# Designing a minibinder for UPF0102 protein F4X27_02895

The target is the UPF0102 protein F4X27_02895 from Chloroflexota.

Target sequence: MRRAYGSVTSRVRLGQWGERQARLYLEAEGYGIVAANFRCRAGEMDIVAIECDELVFVEVKTRRGDAYGQAEESISSVRAGRLVTVAEEFLQSRSAFPYDSETPWRIDLVCVNLDSSGRLLNINHIRHAVEF

Starting binder sequence: MPKEFSPEMRAKLDKFFADYEAYKADPSNNTLAKLLGQPITPEDEAEFDSMLRYYKRVVAEQDR

Backbone model:
């Protein structure tokens, strides 16, 4: 039961690797990073970023090969509801300070796509991945 | 490309980062901890340092 994904060999390490790639991507695109792996009772948010006046809550998906299709480049309605709740909890928490519930915010999806060997193929950034 | 901080947000962040820099210069300064309602944690420091680097970069670009 051995798998080779280049530098990534387990699901936990793949997820951590993917989140690191998403963070580097966002920084290169000019975002600031406020928090990583924010947790509350409602769930988790992978990355909390800023783009000037706007908070950008980021869900990260890491996928191997093209077989995972466009379904993996969207957020299900159930997960979207959880992510909205987590974002709202962040905005009510001291972790948001100096931002608050009046701060504009959105939820984006960053897909980190790997080839079958585990090498980075591309990063697809879907802005406003959750409409509300 | 024309993402810029609004004047309102700049005023808010200038105040926040002035309080944070005072804390870094003298950790017994509790102005920011009082605003947060808790002591500043190492995790807070990592987050605030990241925000400060971002803020300084964008403001420098905005003001050129």
């Amino acid at each position: 039961m051995r798998r080779a994904y280049g530098s990534v060999t387990s699901r936990v390490r793949l997820g951590q690797w993917g989140e690191r790639q998403a963070r580097l991507y966002l920084e290169a695109e000019g975002y600031g990073i406020v928090a990583a792996n924010f947790r509350c009772r409602a769930g988790e948010m992978d990355i909390v970023a800023i783009e000037c006046d706007e908070l950008v809550f980021v869900e990260v998906k890491t996928r191997r090969g093209d077989a995972y299709g466009q379904a993996e480049e969207s957020i299900s309605s159930v997960r979207a509801g959880r992510l909205v709740t987590v974002a709202e909890e962040f905005l009510q928490s001291r972790s948001a300070f100096p931002y608050d519930s009046e701060t504009p915010w959105r939820i984006d999806l960053v897909c980190v796509n790997l080839d079958s060997s585990g090498r980075l193929l591309n990063i697809n950034h879907i802005r406003h991945a959750v409409e509300f | 490309m024309p993402k810029e901080f609004s004047p309102e947000m700049r005023a808010k962040l200038d105040k926040f980062f002035a309080d944070y820099e005072a804390y870094k210069a003298d950790p017994s300064n509790n102005t920011l901890a009082k605003l947060l309602g808790q002591p500043i944690t190492p995790e807070d420091e990592a987050e605030f340092d990241s925000m400060l680097r971002y803020y300084k970069r964008v403001v420098a670009e905005q003001d050129r």

All structures and binding outcomes here are computer predictions rather than measurements.

## Helix 3 and its neighbors

The first design makes the binder replacement D44→S, and we'd expect binding on par with that of the template, meaning the best design so far, here the starting sequence. In helix 3, D44 forms a salt bridge with target R94, whereas serine finds no stable partner. Binder Q38 also loses contact with R94, but the backbones of binder K34 and L35 gain hydrogen bonds to it, which may compensate. The template keeps D44.

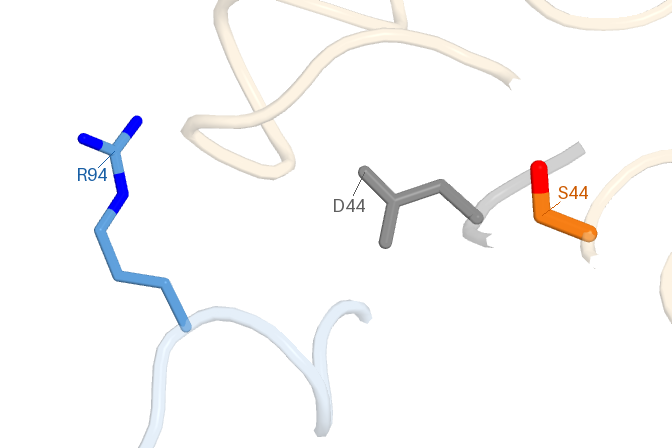
D44→S beside target R94, with the old side chain in gray, the new one in orange and the target in blue. Only one of the repeated predictions is pictured each time, with dashes for its possible hydrogen bonds; the text follows the consensus of the predictions, so the two can differ.

Taken on its own, E47→Y appears neutral for predicted binding. The helix 3 glutamate only grazes target I33, V34 and A35. Tyrosine lays its ring against V34 and A35 and hydrogen-bonds to the backbone of target A36. These added contacts bring no evident benefit, so E47 stays.

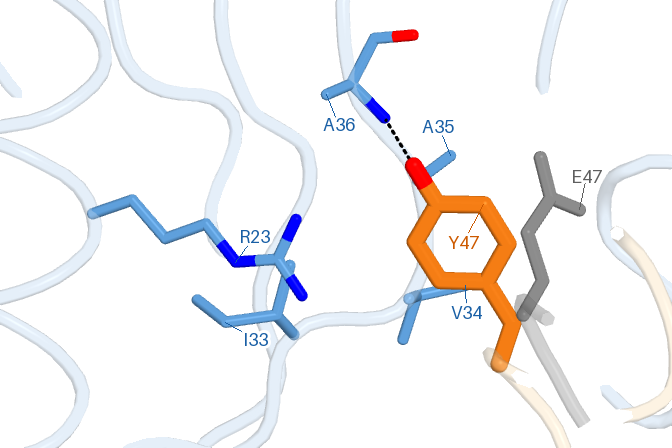
E47→Y with target R23 and I33 through A36.

Predicted affinity following S50→T turns out essentially unchanged. Serine, also in helix 3, skims target R23 and I33, and threonine skims only I33, while binder M51 gains contact with target P98. The extra methyl group seems to have little to do here, and it is not kept.

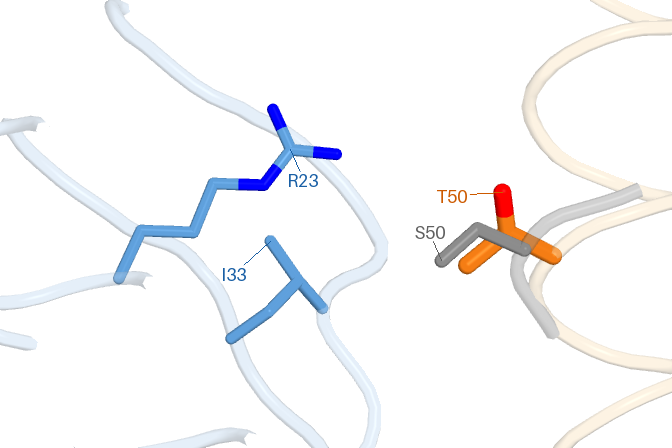
S50→T near target R23 and I33.

For the F5→Y/M51→I design, we'd expect stronger binding than the template's. In the binder's N-terminal loop, tyrosine keeps phenylalanine's contact with target C52 and adds a hydrogen bond to target Y99. In helix 3, methionine rests on target V34, while isoleucine reaches target I50 and F97 as well. Its compact, branched shape may suit this hydrophobic patch, but the replacements arrive together, so neither can take the credit alone. This design becomes the template.

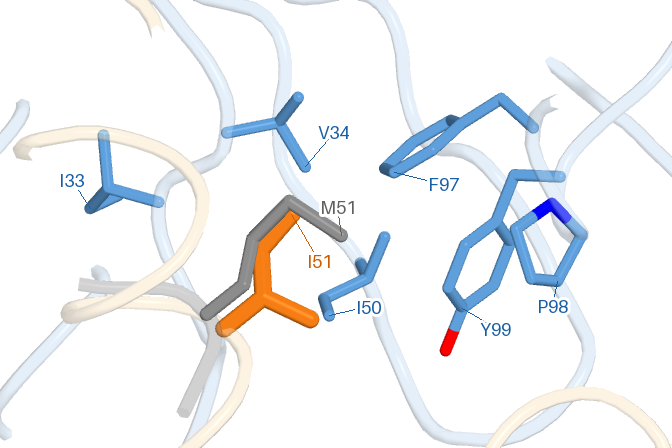
M51→I among target I33, V34, I50, F97, P98 and Y99.

By itself, L35→K appears to leave modelled binding where it was. In this comparison, leucine and lysine alike only brush target A96 from helix 2, and binder K12 gains a hydrogen bond to the backbone of target P98. The site is probably exposed enough for the new charge to stay in water. The template retains leucine.

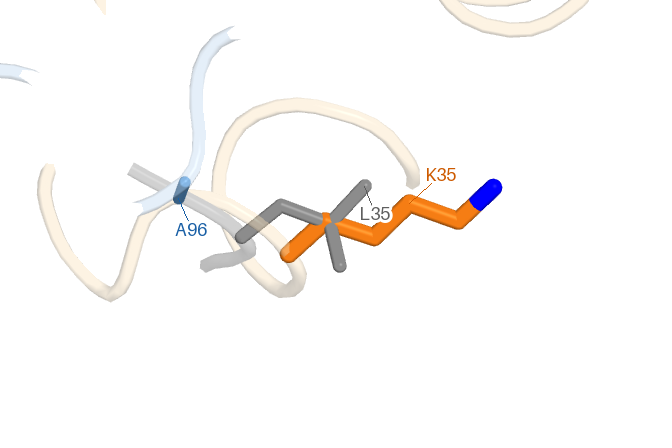
L35→K next to target A96.

After V58→M, computed affinity comes out about the same. Valine, late in helix 3, scarcely reaches target C52, and the longer methionine settles against it. The cost of ordering a flexible side chain may cancel that small gain in packing. V58 stays.

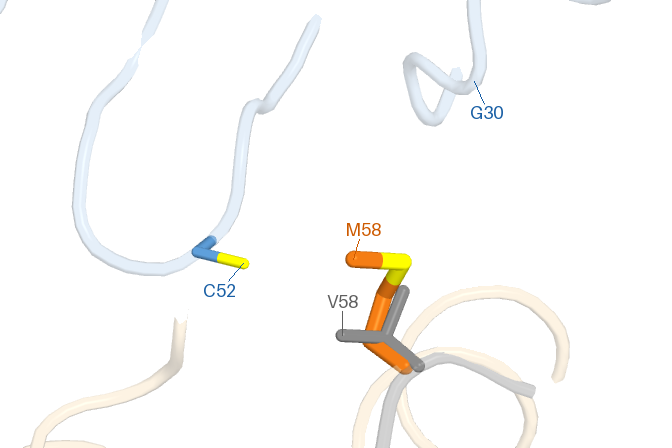
V58→M with target G30 and C52.

## Around the target's R94 to Y99 segment

With E47→Q, we'd expect binding to be stronger than the template's. In the current template, glutamate lies against target V34 and forms a salt bridge with target R94. Glutamine keeps the V34 contact and trades the bridge for hydrogen bonds to the backbone of target S95 and F97.

Unlike a carboxylate, an amide can donate hydrogen bonds to backbone carbonyls, which plausibly explains the gain. Tyrosine at this position bonds to a different stretch of backbone without benefit, albeit on the earlier template, so the partner may matter. Q47 joins Y5 and I51 in the template.

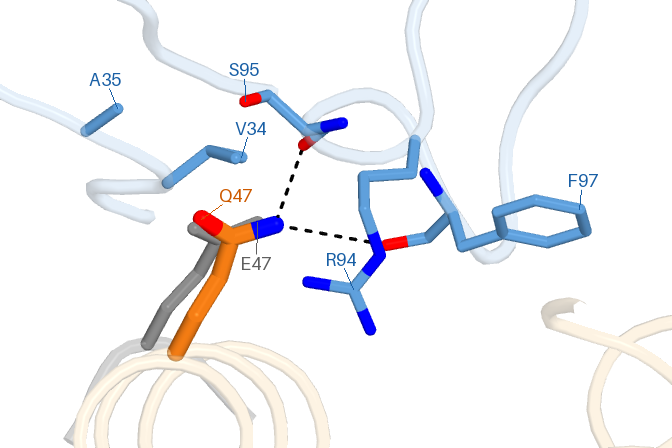
E47→Q amid target V34, A35, R94, S95 and F97.

Taken together, Y5→F/D44→F appear to disfavor binding in the prediction. Either ring at binder position 5 touches target C52, and the tyrosine's hydrogen bond to target Y99 is already absent in this template. At binder position 44, phenylalanine gives up the salt bridge with target R94 and leans on target S95. Among other shifts, binder K3 loses its salt bridge with target E54.

Since serine at position 44 drops the R94 bridge harmlessly in the starting design, that loss alone is a doubtful explanation. Either replacement could be responsible, and neither is kept.

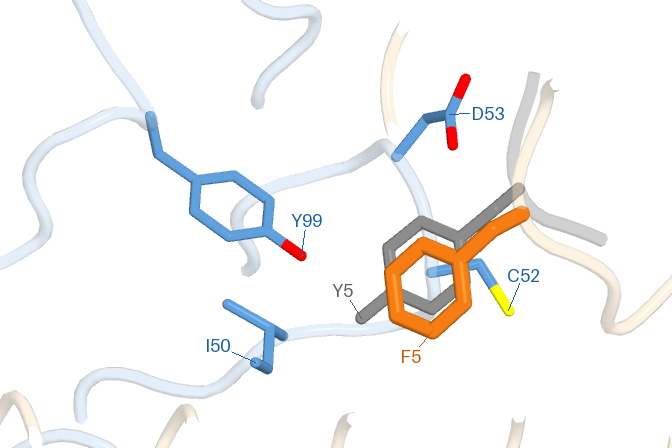
Y5→F with target I50, C52, D53 and Y99.

Modelled affinity following F48→W is roughly unchanged. Both rings sit against target F97 from helix 3, and tryptophan adds a hydrogen bond to its backbone. Binder Q47 meanwhile loses its own bond to that backbone, so one interaction may simply substitute for another. The template keeps F48.

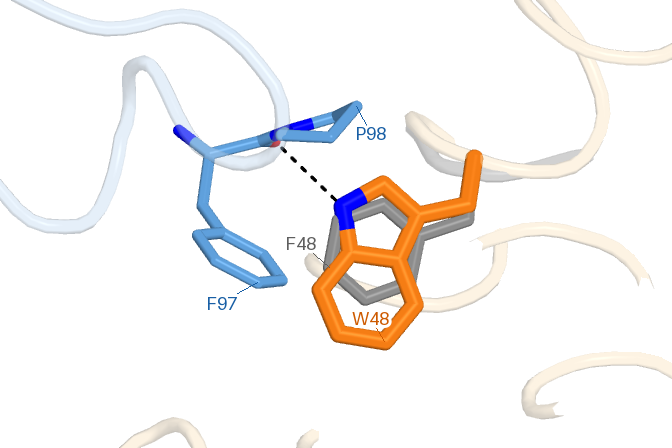
F48→W beside target F97 and P98.

## The C52 loop and the adjoining hydrophobic surface

For S6→K/Y54→F, we'd expect weaker binding than the template's. In the binder's N-terminal loop, lysine preserves the backbone hydrogen bond to target D53 but replaces serine's side-chain bond with simple contact. In helix 3, phenylalanine still covers target Y31, G32 and I50, but lacks the hydroxyl that bonds to the backbone of target C52. Binder R57 also loses its bond to the backbone of target G30. Either missing hydroxyl could matter, and the pair is set aside.

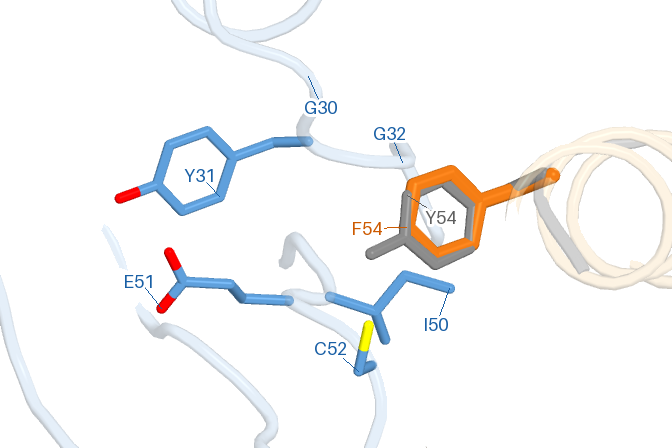
Y54→F with target G30 through G32 and I50 through C52.

As a pair, K3→R/E4→A appear neutral for predicted binding. Arginine in the N-terminal loop keeps lysine's contacts with target E51 and C52, including the E51 salt bridge. It leaves target E54 and the like-charged R106, instead touching target G30 and bonding to the backbone of target E29. Binder position 4 hardly meets the target in either form, and binder Q47 loses its bond to target F97. Gains and losses may balance, and the template stands.

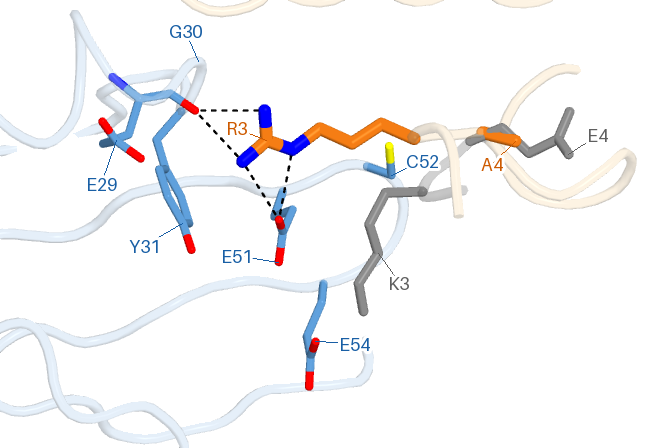
K3→R/E4→A near target E29, G30, Y31, E51, C52 and E54.

Predicted affinity following I51→W turns out far lower. Isoleucine in this template nestles against target V34 and Y99, and tryptophan touches target F97 and P98 too. However, binder Q47 loses its hydrogen bond to F97, and binder F48 loses its contact there. The bulky indole probably crowds its helix 3 neighbors off the target, showing how a residue can gain contacts at the expense of the interface. I51 stays.

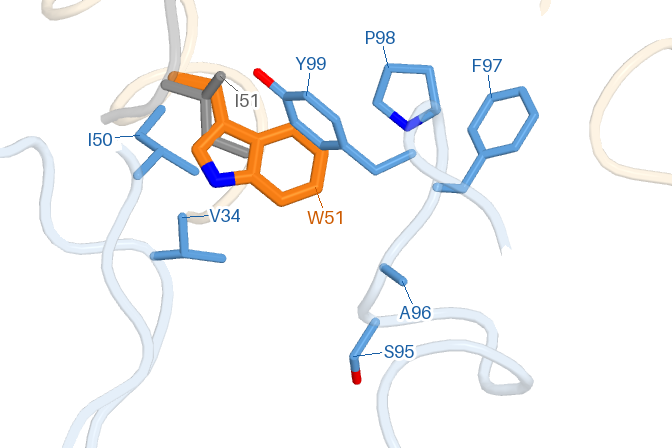
I51→W among target V34, I50 and S95 through Y99.

The K3→Y design is expected to bind about as well as the template. Tyrosine gives up lysine's salt bridges with target E51 and E54, but still rests on E51, hydrogen-bonds to target R127 and removes a positive charge near target R106. Together with the arginine result, this suggests a permissive loop position. K3 is retained.

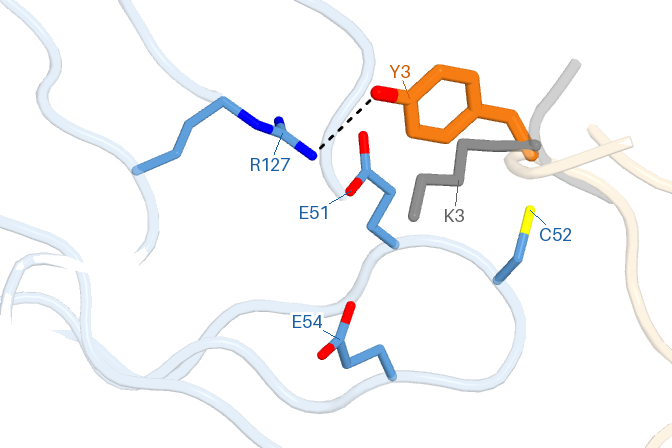
K3→Y with target E51, C52, E54 and R127.

On its own, Y54→R appears to disfavor modelled binding strongly. Tyrosine spreads its ring over target Y31, G32 and I50 and bonds to the backbone of target C52. The arginine cannot be placed reliably, so its contacts are unknown. A flexible, charged chain is presumably a poor substitute for a flat ring on this largely nonpolar surface. The template keeps Y54.

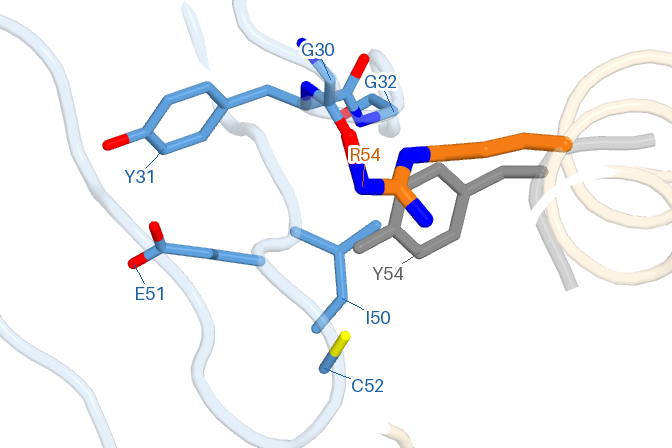
Y54→R with target G30 through G32 and I50 through C52.

## The binder's loops and helix 1

Computed affinity after Q38→N is about level with the template's. In the loop between helices 2 and 3, both amides lie against target R94. Shortening the side chain by one carbon preserves that contact, so exact reach seems unimportant. Q38 remains.

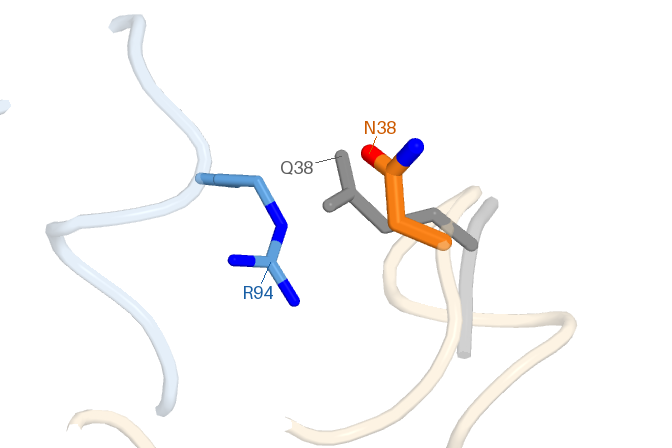
Q38→N beside target R94.

For Y5→W, we'd expect much weaker binding than the template's. Tryptophan keeps tyrosine's contact with target C52 and adds target D53, while binder K12 and L32 gain interactions with target P98 and F97, respectively. These contacts do not explain the drop. One possibility is that the larger ring fits poorly where the two proteins' loops meet. Y5 stays.

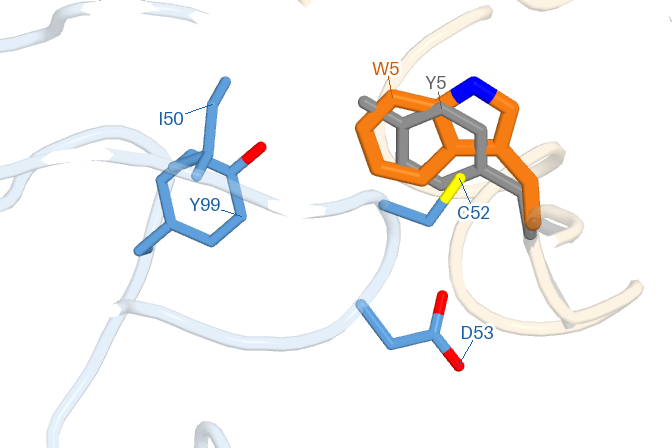
Y5→W near target I50, C52, D53 and Y99.

Taken alone, F16→M appears to weaken predicted binding. Both side chains reach from helix 1 to target F97 and P98. With methionine, binder L32 gains contact with F97, but binder Q47 loses its bond to that residue's backbone. That bond also disappears in neutral designs, so a likelier cause is the loss of a rigid aromatic face against the target's phenylalanine and proline rings. F16 is kept.

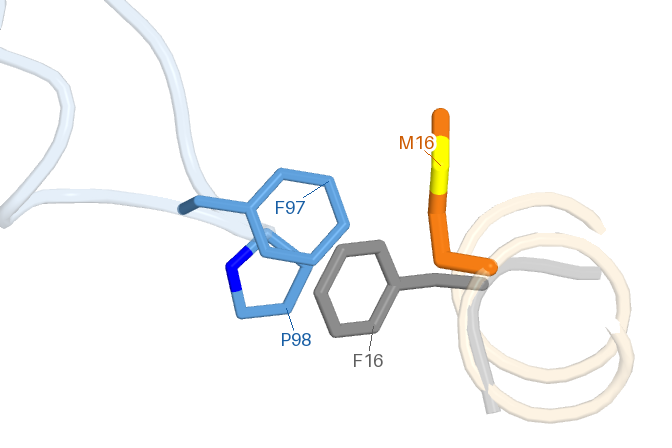
F16→M against target F97 and P98.

## What the target wants from a binder

The best design overall carries F5→Y/E47→Q/M51→I. It is predicted to bind far better than the starting design, and its interface is modelled with confidence.

Final binder sequence: MPKEYSPEMRAKLDKFFADYEAYKADPSNNTLAKLLGQPITPEDEAQFDSILRYYKRVVAEQDR

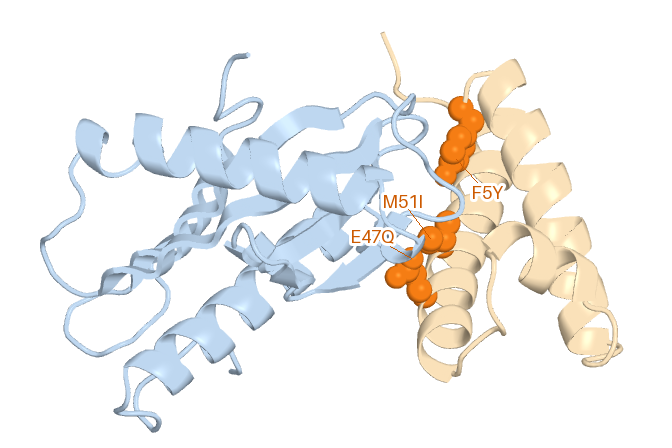
The final complex, with the target in pale blue, the binder in pale orange and the side chains from F5→Y/E47→Q/M51→I as orange spheres.

The predictions favor a closely fitted hydrophobic core supported by hydrogen bonds to the target's backbone. On binder helix 3, that means tyrosine at 54 to cover target Y31, G32 and I50 and bond to C52, a moderately sized aliphatic residue such as isoleucine at 51 against target V34, and glutamine at 47 to reach the backbone of target S95 and F97. Aromatic rings at binder positions 16 and 48 suit the surface around target F97.

In the binder's N-terminal loop, the predictions favor tyrosine at 5 beside target C52 and serine at 6 bonded to target D53. The case for S6 rests on a paired replacement, as do the preferences for Y5 and Y54 over phenylalanine and for I51 over methionine. Binder positions 3, 4, 35, 38, 50 and 58 tolerate the replacements tried, and position 44 accepts serine despite losing a salt bridge.

The changes to avoid, by these predictions, are above all tryptophan at binder position 5 or 51 and arginine at 54, followed by methionine at 16 and the pairs Y5→F/D44→F and S6→K/Y54→F. Against this target, a side chain's fit appears to matter more than how much it touches.